Designing a nanobody against a phage tail completion protein

The target is a tail completion protein from an unclassified Caudoviricetes phage.

Target sequence: MNERRRLLHQKFLSINRVKAAYFNPTNNVKMVYPCIRYSLVGEAVRFAANGRYITRDRYLVTVIDPDPDSQIYKELEKNPYYSFERMYSADGLCHFTGSIYF

Starting nanobody, numbered sequentially along the chain: QVQLQESGGGLVQPGGSLRLSCAASGRTISDDSISWFRQAPGKEREFVAVAPPGGFIPFYADSVQGRFTVSRDDAKNTVYLQMNSLKPEDTAVYYCAIYGDDSTVAGYGYWGQGTQVTVSA

Every structure and binding outcome here is computed, not measured.

Q: In the binder's CDR3, D101 forms a salt bridge with target R6. What does D101->T do?

A: It is predicted to weaken binding sharply, and no reliable bound structure emerges. Threonine has no charge to offer the arginine, so losing the salt bridge is the likely cause.

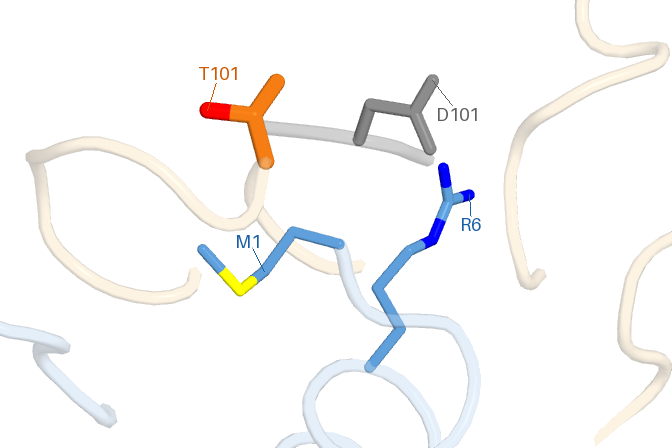
D101->T near target M1 and R6, with the old side chain gray, the new one orange and target residues blue. These views use one predicted model apiece and draw its polar contacts as dashes; the text counts only contacts that most of the models share.

Q: Also in CDR3, Y99 lies against R6, H9 and Q10 on a target helix, while G100 grazes R6. How does a variant with Y99->Q and G100->A fare?

A: The modelled interaction gets much weaker, leaving the binder's placement uncertain. Glutamine gives up hydrophobic surface and alanine restricts a flexible backbone, so either could be responsible.

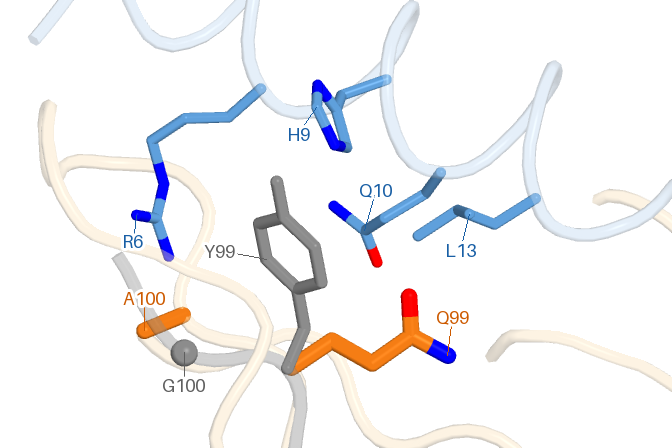
Y99->Q and G100->A with target R6, H9, Q10 and L13.

Q: F56, in the binder's CDR2, rests on target E3 and L7. What happens with F56->W?

A: The variant is predicted to bind far worse and has no convincing docked arrangement. Tryptophan is still aromatic, but its larger ring system may not fit against this end of the helix.

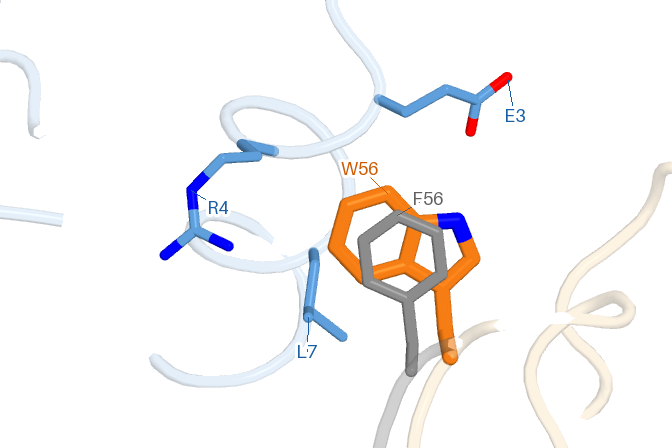
F56->W with target E3, R4 and L7.

Q: In CDR2, V50 just brushes target Q10, and I57 makes no lasting contact with the target. What about V50->A with I57->L?

A: The predicted effect is positive, and both mutations enter the running best. A50 still only brushes Q10 and L57 has no stable contact, but binder S35 and Y108 gain hydrogen bonds to Q10. A smaller residue at 50 may let that glutamine settle among its partners, although the contribution of L57 cannot be separated out.

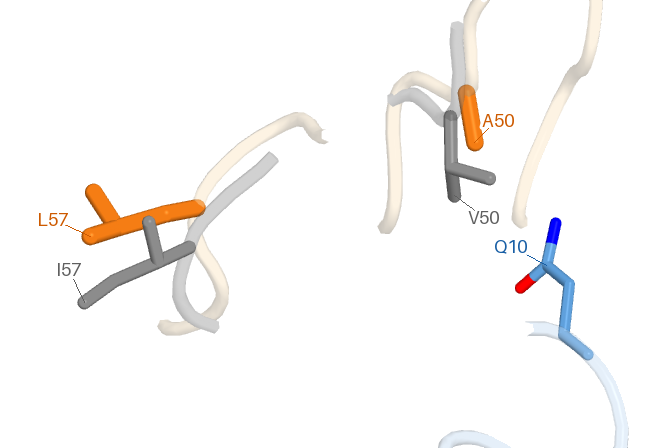
V50->A and I57->L with target Q10.

Q: S35, in the binder's CDR1, now hydrogen-bonds to target Q10, and Y99 sits against Q10 and L13. What comes of S35->F plus Y99->N?

A: The pair is predicted to diminish binding greatly, and the complex cannot be modelled with confidence. Phenylalanine removes a hydrogen-bonding hydroxyl and may crowd Q10, while asparagine offers little nonpolar surface. Either mutation, or both, could account for the result.

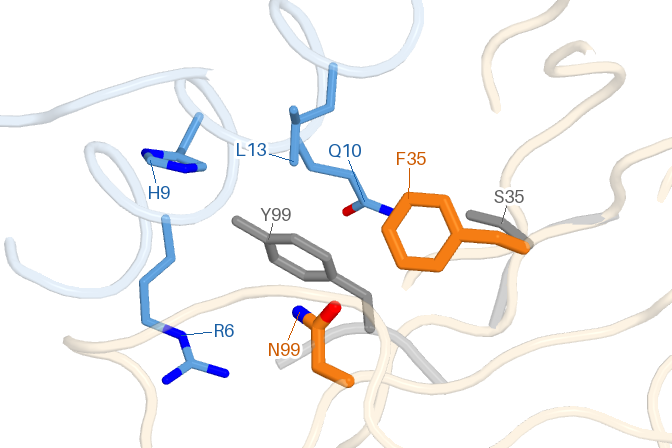
S35->F and Y99->N with target R6, H9, Q10 and L13.

Q: The binder's F59, in CDR2, covers target L7, Q10 and K11. How does F59->L do alongside Y99->R, which replaces the ring touching Q10 and L13?

A: The predicted effect is strongly negative, with no dependable binding geometry. Leucine lacks the flat face of phenylalanine, and arginine brings a positive charge close to target R6. Both are plausible problems that this variant cannot tell apart.

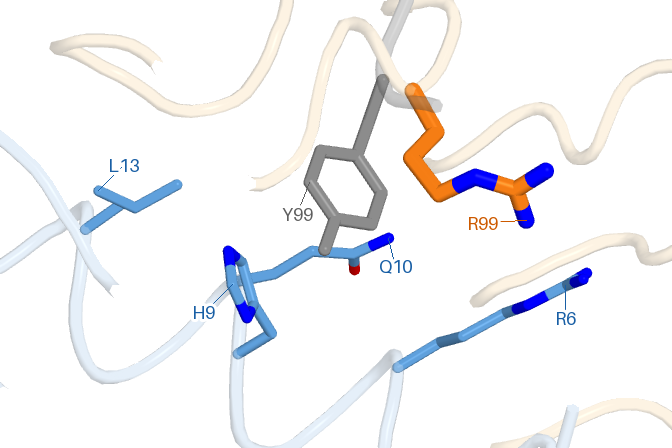
Y99->R with target R6, H9, Q10 and L13.

Q: What does F59->S do by itself to the binder's contact with target L7, Q10 and K11?

A: Predicted binding is far weaker than for the running best, and the model finds no clear way to seat the binder. Serine is probably too small to cover the leucine and the nonpolar stems of the glutamine and lysine.

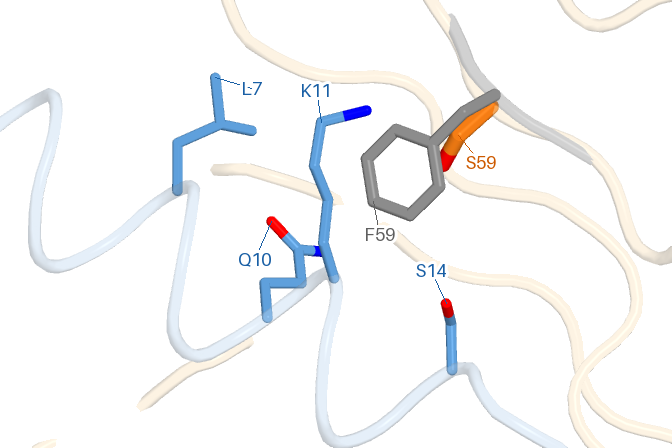
F59->S with target L7, Q10, K11 and S14.

Q: And F59->N, which puts an amide in place of the ring on target L7, Q10 and K11?

A: This variant is also predicted to bind much worse, again without a trustworthy complex. Asparagine can make hydrogen bonds, but these seem no substitute for a broad hydrophobic face.

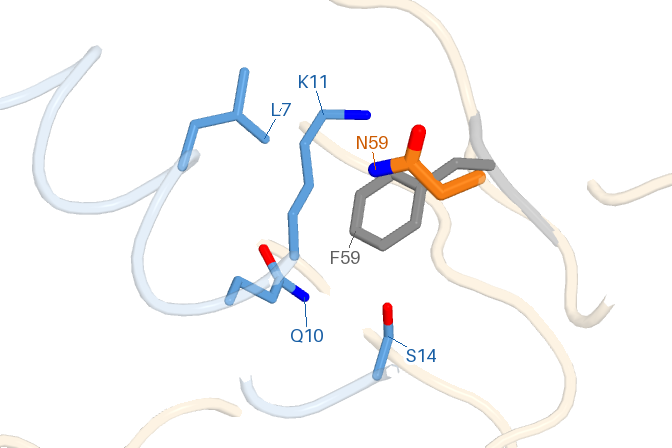
F59->N with target L7, Q10, K11 and S14.

Q: The binder's S33, in CDR1, hydrogen-bonds to target Q10, which Y99 touches along with L13. What follows from S33->K and Y99->M?

A: The modelled interaction weakens severely, and the binder's position becomes unreliable. Lysine may be too long for the space beside Q10, and target R6 could repel it. Methionine changes the packing at the same time, so the cause is unresolved.

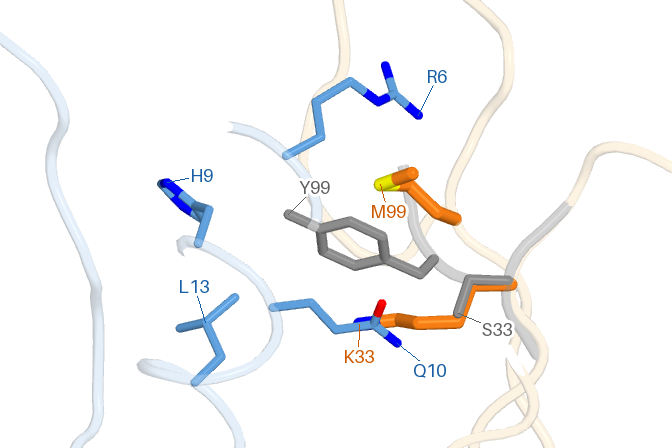
S33->K and Y99->M with target R6, H9, Q10 and L13.

Q: F59->Y adds a hydroxyl to the binder ring that lies across target L7, Q10 and K11. What is its effect?

A: It is predicted to weaken binding by a large margin. Y59 stays against Q10 and K11 and hydrogen-bonds to the K11 backbone, but loses L7. Meanwhile binder Y108 trades its hydrogen bond to Q10 for packing against L13. The hydroxyl may pull the ring into a less favorable position, though these modest shifts do not fully explain so large a drop.

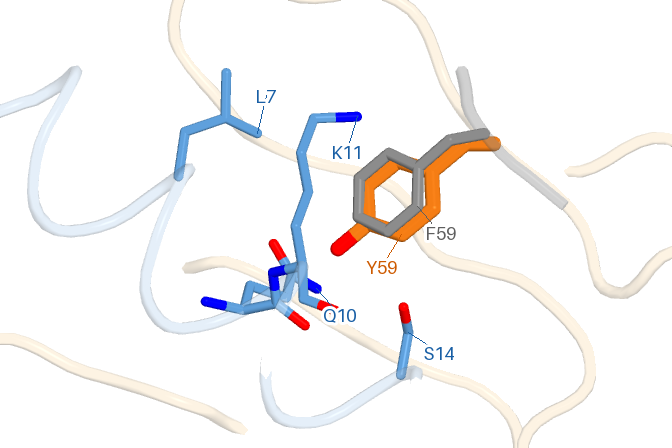
F59->Y with target L7, Q10, K11 and S14.

Q: Binder A50 lightly touches target Q10, and Y108 in CDR3 hydrogen-bonds to it. How do A50->P and Y108->K work out?

A: Together they are predicted to diminish binding heavily, and no credible bound model results. Proline could distort the strand that carries position 50, while lysine replaces both the ring and the hydroxyl at 108. Neither can be singled out.

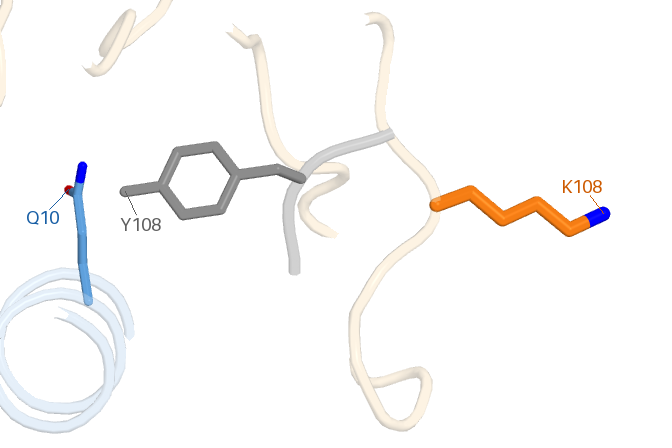
Y108->K with target Q10.

Q: What happens when binder Y99, which rests against target Q10 and L13, takes the single mutation Y99->I?

A: The modelled interaction gets stronger, and I99 joins A50 and L57 in the running best. I99 keeps the contact with Q10 but not with L13. In CDR1, binder D31 gains a salt bridge and a backbone hydrogen bond to target R6, and S33 now presses against Q10. Both S33 and Y108 give up their hydrogen bonds to Q10, and the like charges of binder D62 and target E75 move apart.

A compact, branched hydrophobe may let the binder sit more snugly on the helix. Tyrosine is evidently not required here, although the earlier replacements at 99 all came with a second mutation and cannot be judged alone.

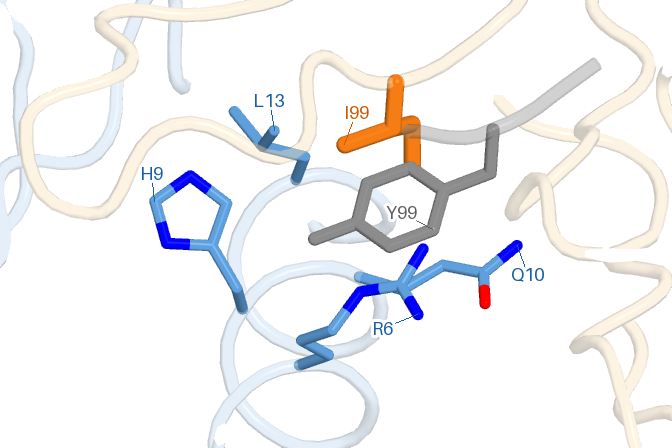
Y99->I with target R6, H9, Q10 and L13.

Q: With binder S33 now lying against target Q10, what does S33->E do?

A: The predicted effect is large and negative, with no well-defined complex. Glutamate might seem a natural partner for nearby target R6, but there is probably too little room beside Q10 for a long, charged side chain.

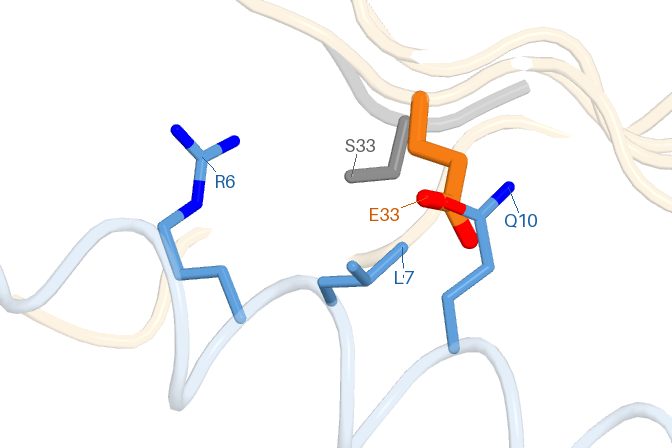
S33->E with target R6, L7 and Q10.

Q: G107, in the binder's CDR3, skims target L13 and K19. How does G107->V compare?

A: Predicted binding is essentially unchanged, and the running best keeps its glycine. V107 packs against target A20, and binder F59 picks up target S14. Binder A106 leaves its backbone pairing with target A21 and its contact with Y22, instead packing and hydrogen-bonding with H9. Binder Y108 loses a hydrogen bond to the L13 backbone. The gains and losses appear to cancel.

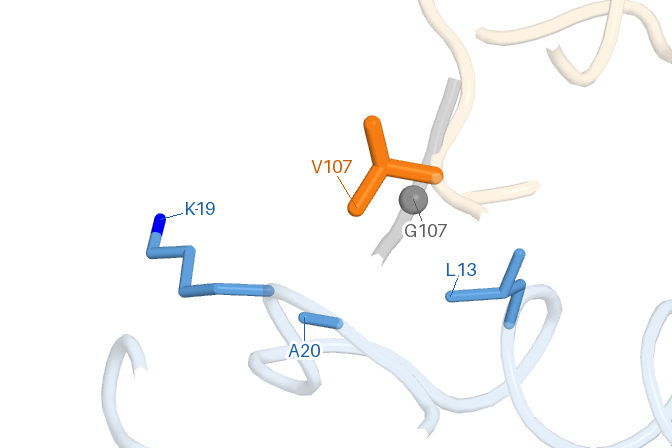
G107->V with target L13, K19 and A20.

Q: Binder S33 contacts target Q10, and P52 in CDR2 sits on target L7. What is the result of S33->T with P52->G?

A: The variant is predicted to bind far worse, and its docking is uncertain. Even threonine's extra methyl group may crowd Q10, while glycine removes the ring against L7 and could loosen the loop. Their separate effects are unknown.

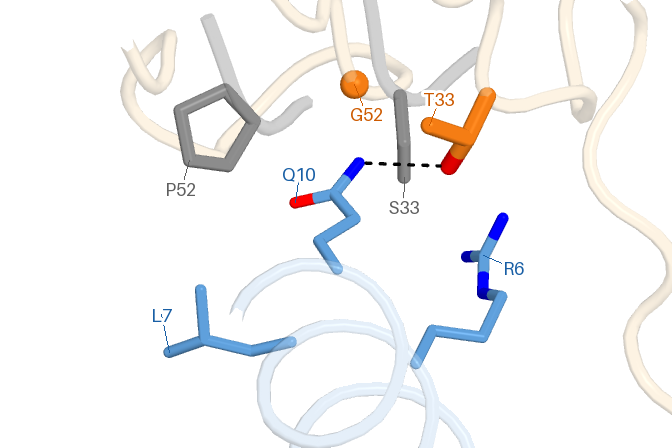
S33->T and P52->G with target R6, L7 and Q10.

Q: D32 in the binder's CDR1 has only a glancing contact with target R6, as does S103 in CDR3 with target F23. What do D32->I and S103->L bring?

A: They are predicted to weaken binding, so neither is kept. The new side chains find no consistent contact with the target. Binder S33 regains its hydrogen bond to Q10, but D31 loses its salt bridge and backbone hydrogen bond to R6, and Y108 loses its bond to the L13 backbone. One or both mutations may shift the loops that hold those residues.

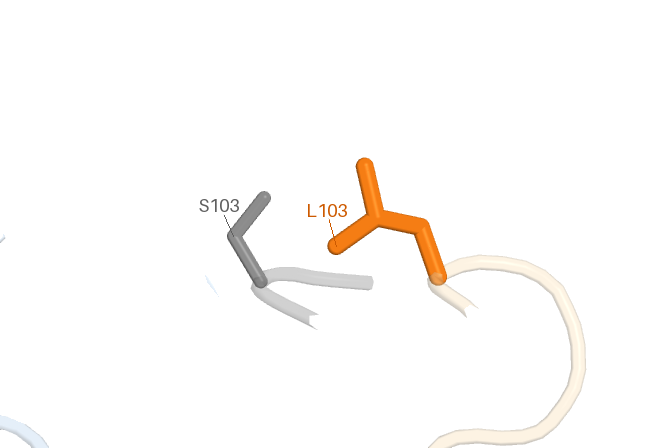
S103->L, with no target residue close enough to be drawn.

The best design overall carries V50->A, I57->L and Y99->I. It is predicted to bind far better than the starting nanobody, and its interface is modelled with confidence.

Final sequence: QVQLQESGGGLVQPGGSLRLSCAASGRTISDDSISWFRQAPGKEREFVAAAPPGGFLPFYADSVQGRFTVSRDDAKNTVYLQMNSLKPEDTAVYYCAIIGDDSTVAGYGYWGQGTQVTVSA

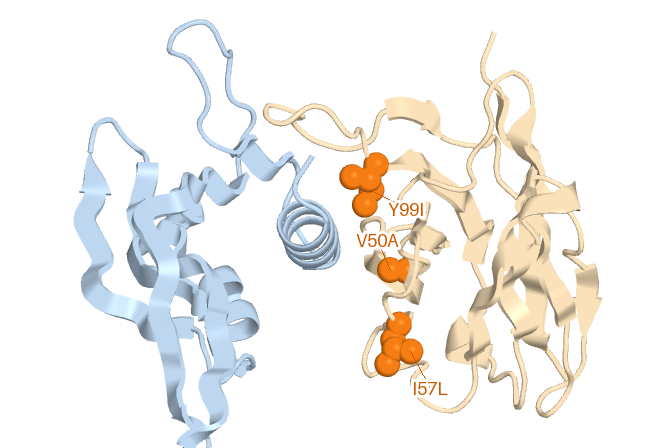
The whole final complex, with the target pale blue, the binder pale orange and side chains that differ from the start as orange spheres.

The predictions favor a binder that fits closely along the target helix from E3 to S14, centered on Q10. Around that glutamine they favor small or compact side chains: serine at 33, a hydrogen-bonding serine at 35, alanine at 50 (tested with L57) and isoleucine at 99. The backbone of binder I34 also hydrogen-bonds to Q10. Near target R6 they favor aspartates, with D31 forming the final salt bridge and D101 lying against the arginine.

Along the rest of the helix, they favor phenylalanine at 56, over target E3, R4 and L7, and at 59, over Q10 and K11, with binder P52 against L7. Farther out, binder F47 meets target S14 and N16, Y108 holds L13, A106 pairs with the target strand at A21, and D62 forms a salt bridge with K78.

The predictions disfavor long or charged side chains at 33, removing the charge at 101, and replacing either F56 or F59, even with another aromatic. Extra hydrophobic bulk at the edges, at 107 or at 32 and 103 together, brings no predicted gain.